The target was the protein component of ribonuclease P, the enzyme that trims the 5′ leader from precursor tRNAs, from a Planctomycetota bacterium.

Target sequence: MPTATSTTAESEPHGYGLPGSARVRRNREFSRIYSRGTRASGPLLTVVALRRRDAGHRVGLSVAKIHGAAVRRNKIKRLLREAFRLERPTLPGQFDLVLIPKQRPGKFALAALRAELRSLVERVAHGGGRPRRPRRKSE

Starting binder, an 81-residue minibinder: SERAEKLRLLRVLLRFLERMQRRRPGDNAFGLAADLLRELPQHIFPFTPGELRAATRGPRAFERFFRAYMRRNYDVDAEDD

Here is the predicted structure of the unmutated complex.
Amino acid sequence: MPTATSTTAESEPHGYGLPGSARVRRNREFSRIYSRGTRASGPLLTVVALRRRDAGHRVGLSVAKIHGAAVRRNKIKRLLREAFRLERPTLPGQFDLVLIPKQRPGKFALAALRAELRSLVERVAHGGGRPRRPRRKSE
Amino acid sequence: SERAEKLRLLRVLLRFLERMQRRRPGDNAFGLAADLLRELPQHIFPFTPGELRAATRGPRAFERFFRAYMRRNYDVDAEDD
């Protein structure tokens, strides 16, 4: 009995799907982001953010090999993609983002990655060495 | 020793990167590289003394070094090559 086939993978309640067009795909794009972007760091992540002309945010991942074997690195990548997917609808600005997890003991927790991703992107959007826009009124 | 020479050259490279970042604040790669190099354990740094010396010769030499550094030490989630 194939129980997996009774579940629709295309469930529409998610709203937070991560399309392929939301990924930084080429090595030269990573290089451009590293050189032209603005970086911000916290205890879990360094984010390098490059302002986009096109709508939306894209994500690229760079995971140091010192984190471990491919299985471990792929697990970290999945957590980072999920954190980005969940935060993406409300992140400020329009950026290409490269996420670089820091070497640290222990496991990464999804909730902590989400909070730090948001904090770092907000920092780049509002204080990345450029004149800030006036604060908008609360809506 | 070779280890001592690598550590000396790494310190030279880090000073070069900090200087370049101050002189070219619009080019993030210098500061990013410095931050990333400080985070790695020194004993796994895979470059030879010659490669470390070459990295400080100018911005284009640094670009080649940084590209190689990322490819060798990072699992970059790109779809090409």
């Amino acid at each position: 009995m194939p129980t997996a086939t009774s579940t629709t993978a295309e469930s529409e309640p998610h709203g937070y799907g991560l399309p392929g067009s939301a990924r930084v795909r080429r090595n030269r794009e990573f290089s451009r982001i590293y050189s032209r972007g603005t970086r911000a760091s916290g205890p879990l992540l360094t984010v390098v953010a490059l302002r986009r002309r096109d709508a939306g945010h894209r994500v690229g991942l760079s995971v140091a090999k010192i984190h471990g074997a491919a299985v471990r690195r792929n697990k970290i990548k999945r957590l980072l993609r999920e954190a980005f997917r969940l935060e993406r609808p409300t992140l400020p600005g329009q950026f290409d983002l490269v996420l670089i997890p820091k070497q640290r003991p222990g496991k990464f927790a999804l909730a902590a990655l989400r909070a730090e991703l948001r904090s770092l992107v907000e920092r780049v959007a509002h204080g990345g060495g450029r004149p800030r826009r006036p604060r908008r009124k609360s809506e | 020793s070779e280890r001592a020479e690598k550590l000396r050259l790494l310190r030279v490279l880090l000073r070069f990167l900090e200087r370049m970042q101050r002189r070219r604040p619009g080019d993030n790669a210098f500061g990013l590289a410095a931050d990333l190099l400080r985070e790695l354990p020194q004993h796994i740094f895979p470059f030879t003394p010659g490669e470390l010396r070459a990295a400080t010769r100018g911005p284009r030499a640094f670009e080649r070094f940084f590209r190689a550094y990322m490819r060798r030490n990072y699992d970059v989630d790109a779809e090409d090559d």

The site was strongly basic, with exposed strand and helix backbone and a nonpolar patch around target F30, Y34, V48 and I100. The binder covered it mainly with its second helix, a short strand and an acidic tail. All structures and outcomes here were computed, and none was tested experimentally.

## Mutant 1: G31K/P41V

G31K/P41V gave a large loss in predicted affinity. Like the glycine, binder K31 only grazed target R39, while V41 lost the proline's contact with target I66. Nearby, binder N28 lost its hydrogen bonds to target R39 and the Y34 backbone. The starting design remained the incumbent.

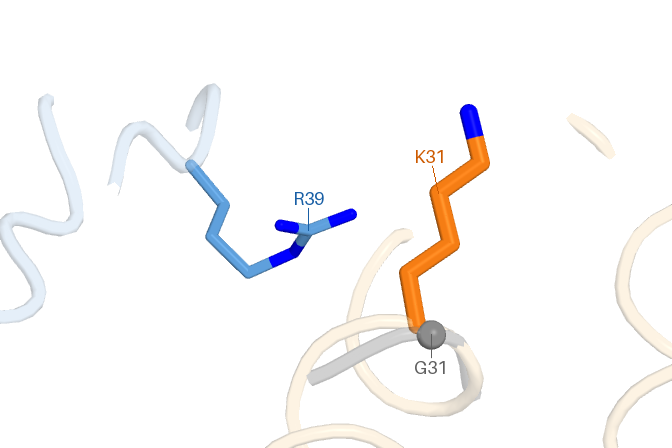
G31K beside target R39, with the old side chain gray, the new one orange and target residues blue. Each close-up shows one of several predicted models, with close polar atoms joined by dashes; the description keeps to bonds found in a majority of the models.

## Mutant 2: L32Q/D77Q

According to the model, L32Q/D77Q greatly weakened binding. Binder L32 had rested against target Y34, R39 and V48. Glutamine hydrogen-bonded to target backbone but left R39 and V48. In the tail, Q77 gave up the salt bridges to target K77 and R81. Either lost packing or lost charge could have been responsible.

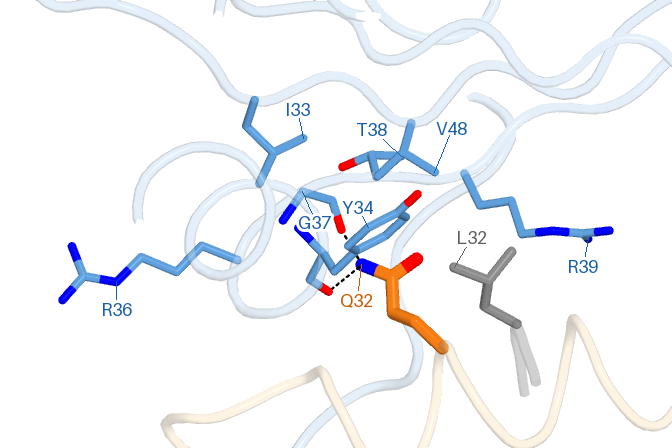
L32Q with target Y34, G37, R39 and V48.

## Mutant 3: N28M/R71V

N28M/R71V was predicted to be unfavorable. Methionine kept the backbone bond to target S35, but could not reproduce the asparagine's hydrogen bonds to target R39 and the Y34 backbone. That seemed the likelier cause, since binder position 71 hardly reached target K65 before or after.

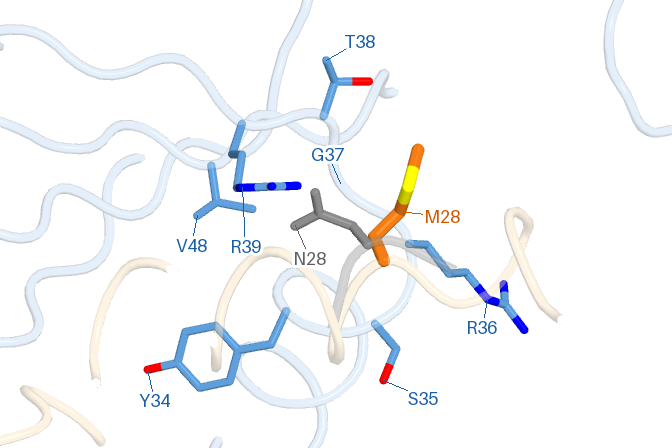
N28M with target Y34, S35, G37 and R39.

## Mutant 4: L36V/N73Y

Carrying L36V/N73Y, the binder was expected to attach much less firmly. Its Y73 kept the backbone bond to target K65, and V36 lost only a marginal contact with target I100. Binder N28 again lost hydrogen bonds, so shortening the leucine may have unsettled the second helix.

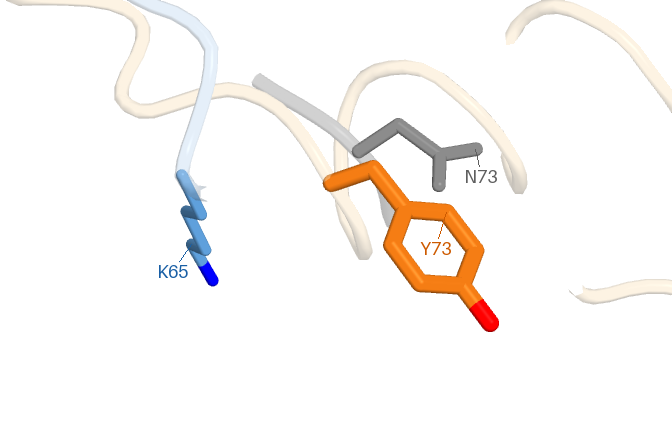
N73Y beside target K65.

## Mutant 5: Y74F/V76T

The computed verdict on Y74F/V76T was an improved binder, and it became the incumbent. In the binder's strand, F74 kept the tyrosine's packing against target S62, V63 and A64 and added I100. T76 stayed against target F30, as valine had, while its hydroxyl bonded to S62. Each swap plausibly suited its surroundings, but neither was tested alone.

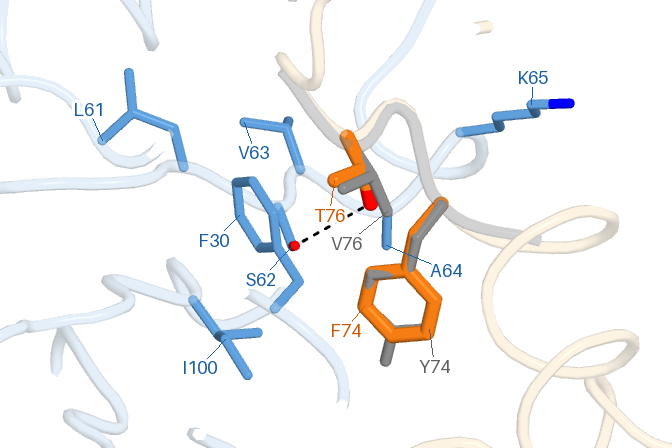
Y74F/V76T with target F30, S62, V63, A64 and I100.

## Mutant 6: G26T/L32Y

G26T/L32Y showed a steep drop in predicted affinity. Binder Y32 kept the leucine's partners and also reached target I100, while T26 lost a faint contact with target S35. However, binder N28 and A29 both lost their bonds to the target's Y34 backbone, suggesting that the larger ring displaced the helix.

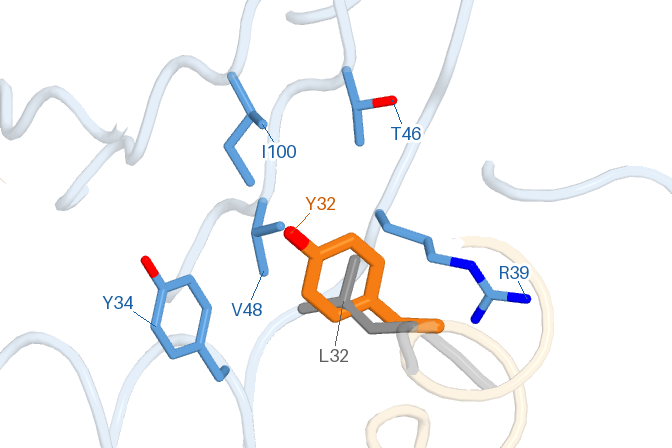
L32Y with target Y34, R39, V48 and I100.

## Mutant 7: L40I/F74K

In the model, L40I/F74K sharply reduced binding. Binder K74 abandoned the phenylalanine's site for target N27 and F30, and position 40 moved from target Q103 to I66. Binder N73 also lost its backbone bond to target K65. A charged chain in place of the ring probably dislodged the strand.

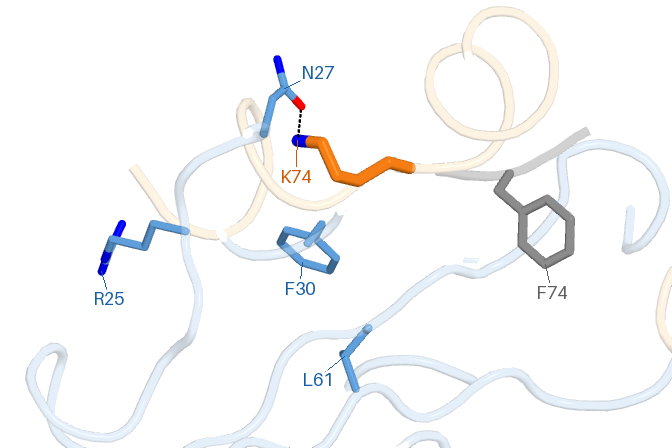
F74K with target R25, N27, F30 and L61, the old binder laid onto the new pose.

## Mutant 8: L32Y/D81K

L32Y/D81K was computed to be strongly unfavorable. Binder Y32 touched the same residues as leucine, but N28 again lost hydrogen bonds. At the binder's tip, K81 lost the aspartate's bond to target N27. A second setback with a different partner swap strengthened the suspicion against tyrosine.

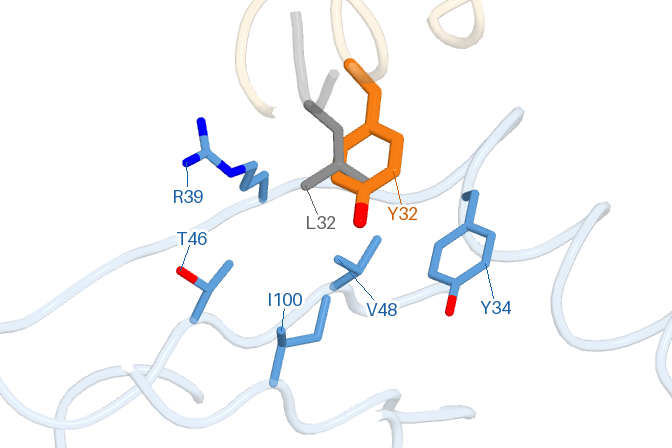
L32Y with target Y34, R39 and V48.

## Mutant 9: A29Y/D75W

With A29Y/D75W, the predicted hold was far weaker. Binder W75 kept its backbone bond to target V63 but forfeited salt bridges to R73 and K77. Binder Y29 packed against target Y34 and S35 yet lost the alanine's backbone bond to Y34. Bulk apparently made a poor substitute for these polar interactions.

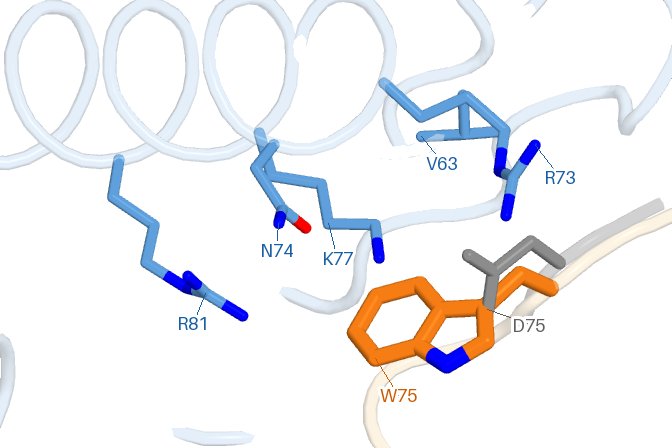
D75W with target V63, R73 and K77.

## Mutant 10: D27S/R72F

D27S/R72F was predicted to be a roughly equivalent binder, and the incumbent stayed. Binder S27 merely brushed target S35, as aspartate had. F72 bonded to target K65 through its backbone, which needed no particular side chain. Both positions looked tolerant.

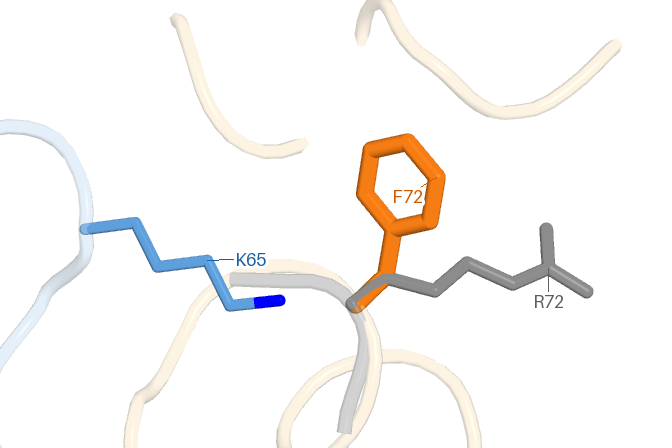
R72F beside target K65.

## Mutant 11: F74L/A78S

F74L/A78S brought a large fall in modelled affinity. Of the phenylalanine's partners, binder L74 retained only target A64, so hydrophobicity alone seemed insufficient. Binder S78 hydrogen-bonded to target N27 but lost the alanine's packing against R26.

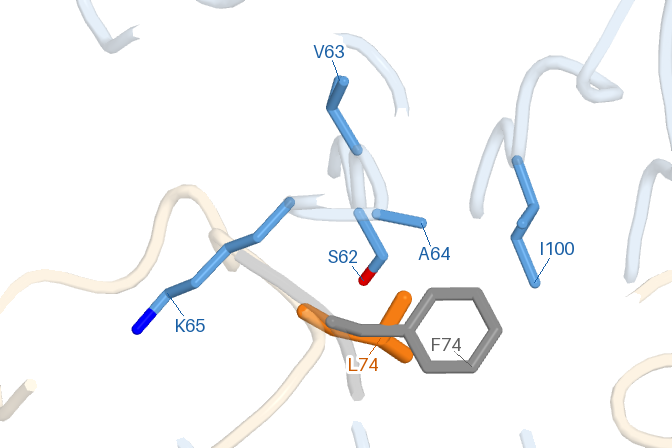
F74L with target S62, V63, A64 and I100.

## Mutant 12: L32H/F74V

The model had L32H/F74V binding much more weakly. Binder H32 bonded to the target's Y34 backbone and touched R132, but no longer packed against Y34 or V48. Binder V74 reached only target S62. Both nonpolar anchors were diminished, so either could explain the result.

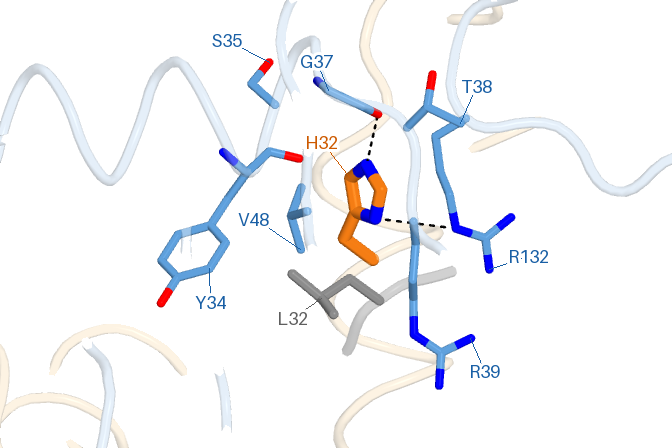
L32H with target Y34, R39, V48 and R132.

## Mutant 13: F66Y/D80S

F66Y/D80S came out as unfavorable in the prediction. Binder Y66 still lay against target Y34. S80, however, lost the aspartate's packing against target R26 and its hydrogen bonds to N27, which probably loosened the tail. Binder F74 also lost touch with target I100.

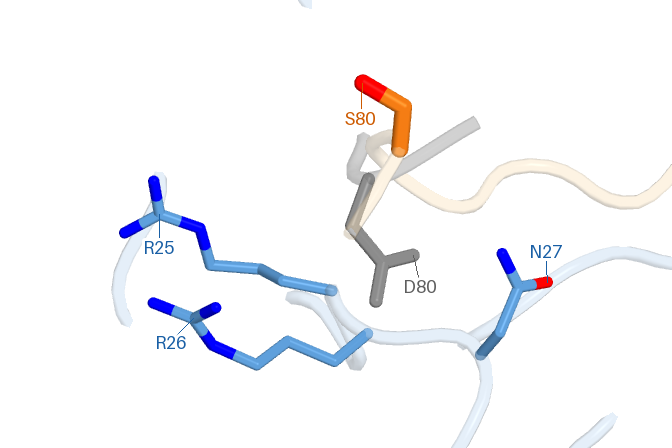
D80S with target R25, R26 and N27.

## Mutant 14: G31L/F74W

Bearing G31L/F74W, the binder was expected to hold far less tightly. Its W74 kept all the phenylalanine's partners, and L31 only skimmed target R39. Binder N28 lost its bonds to target Y34 and R39, as it had alongside G31K. That hinted at crowding near position 31 and left tryptophan's own effect uncertain.

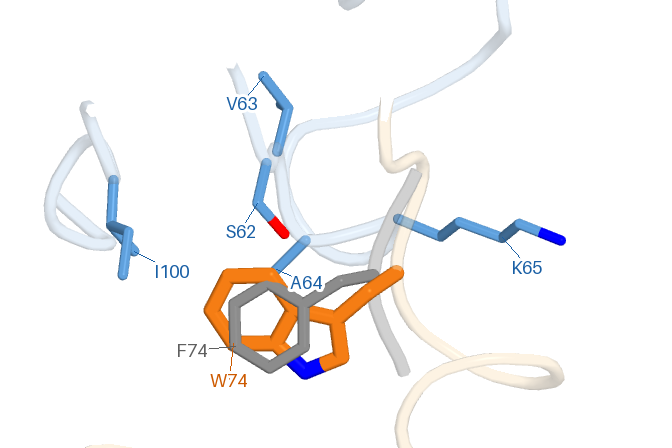
F74W with target S62, V63, A64 and I100.

## Mutant 15: G31D/T76S

The prediction for G31D/T76S was a badly impaired binder. Its D31 gained a salt bridge to target R132, but N28 lost the same hydrogen bonds. Binder S76, lacking threonine's methyl, lost both the packing against target F30 and the bond to S62. The new charge pair evidently did not compensate.

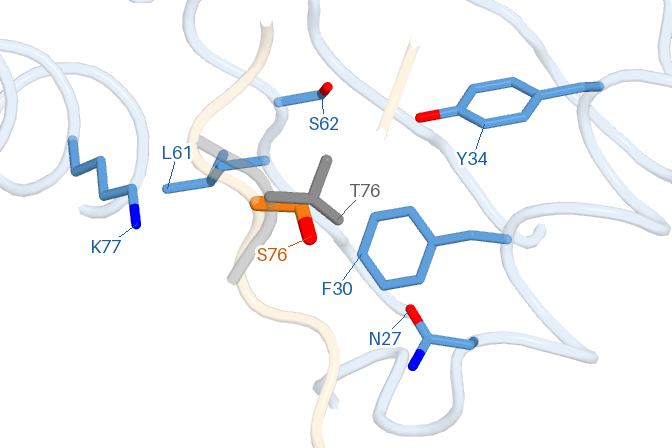
T76S with target F30 and S62.

## Mutant 16: N28E/N73Y

N28E/N73Y lowered predicted affinity. Binder E28 formed a salt bridge with target R39 but lost the bond to the Y34 backbone, since a carboxylate cannot donate a hydrogen bond as an amide does. Binder Y73 again preserved the backbone bond to target K65. The amide seemed to matter more than the added charge.

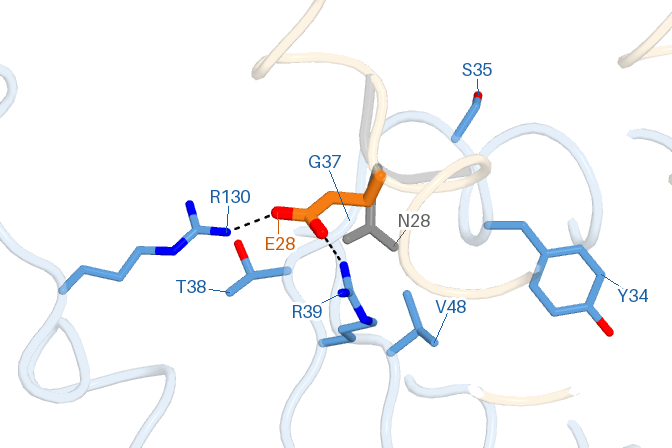
N28E with target Y34, S35, G37 and R39.

## Mutant 17: D27S/G31Q

By the model's account, D27S/G31Q decreased binding. Binder S27 gained a bond to the target's S35 backbone, while Q31 scarcely met R39. Once more, binder N28 lost its bonds to target Y34 and R39. Since D27S had been tolerated in mutant 10, replacing the glycine was the likelier cause.

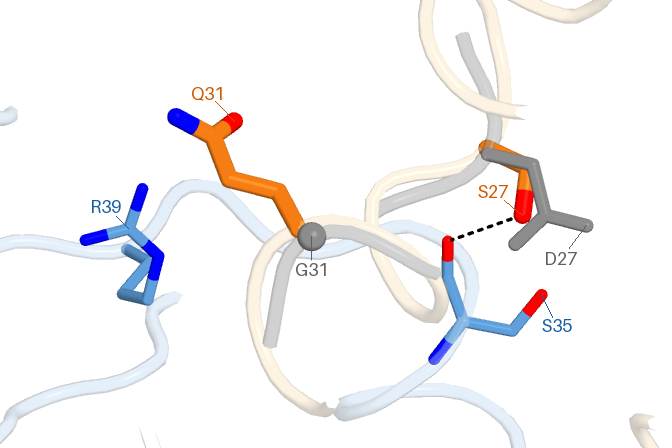
D27S/G31Q with target S35 and R39.

## Mutant 18: P46A/E79D

P46A/E79D was predicted to be favorable and became the incumbent. Binder D79 kept the backbone bond to target R25 and made a salt bridge where the previous incumbent's glutamate had only packed. The shorter chain may have placed the charge better. Position 46 had no consistent target contact, so the contacts could not explain any contribution from it.

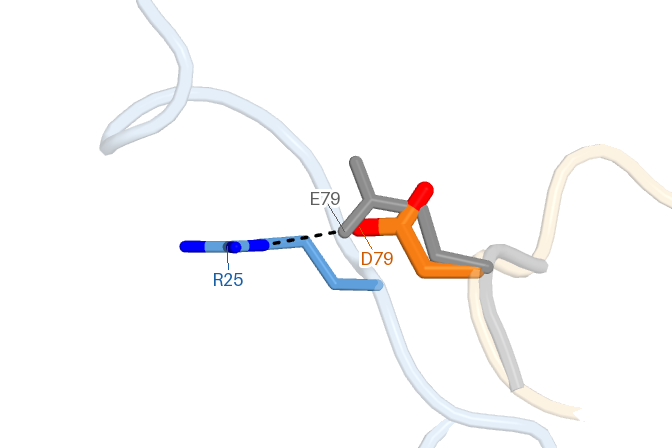
E79D beside target R25.

## The resulting design

The best design combined P46A/Y74F/V76T/E79D. It was predicted to bind far better than the start, with a confidently modelled interface.

Final sequence: SERAEKLRLLRVLLRFLERMQRRRPGDNAFGLAADLLRELPQHIFAFTPGELRAATRGPRAFERFFRAYMRRNFDTDADDD

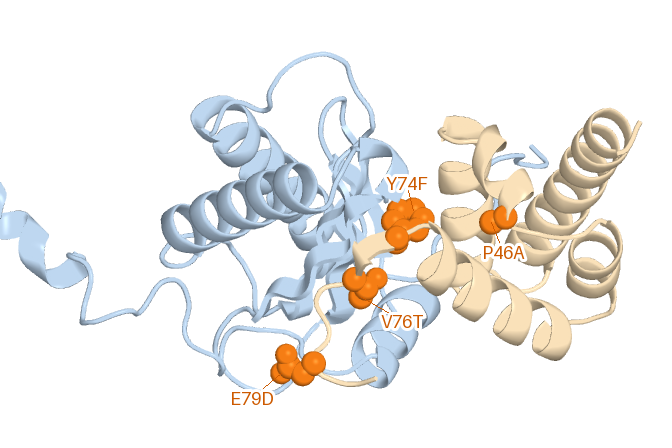
The final complex, with the target pale blue, the binder pale orange and side chains differing from the start as orange spheres.

## What the target wanted

Because swaps came in pairs, individual preferences remained inferences. On the binder's second helix, the predictions favored N28 for hydrogen bonding to target Y34 and R39, a small A29, glycine at 31, and L32 against target Y34 and V48. Binder F66 and M70 also packed against target Y34, while binder D35 and E39 paired with target R39 and K102.

Along the binder's strand and tail, they favored backbone pairing with target K65, V63, L61 and R25. Phenylalanine suited binder position 74, and threonine at 76 combined packing with a hydrogen bond. Aspartates at binder 75, 77 and 79 met target R73/K77, R81 and R25 respectively, and binder D80 held target N27.

The predictions argued against replacing binder G31, putting polar or aromatic residues at 32, using smaller or charged residues at 74, and stripping acids from the strand and tail. New contacts did not rescue mutants that disturbed binder N28's hydrogen bonds.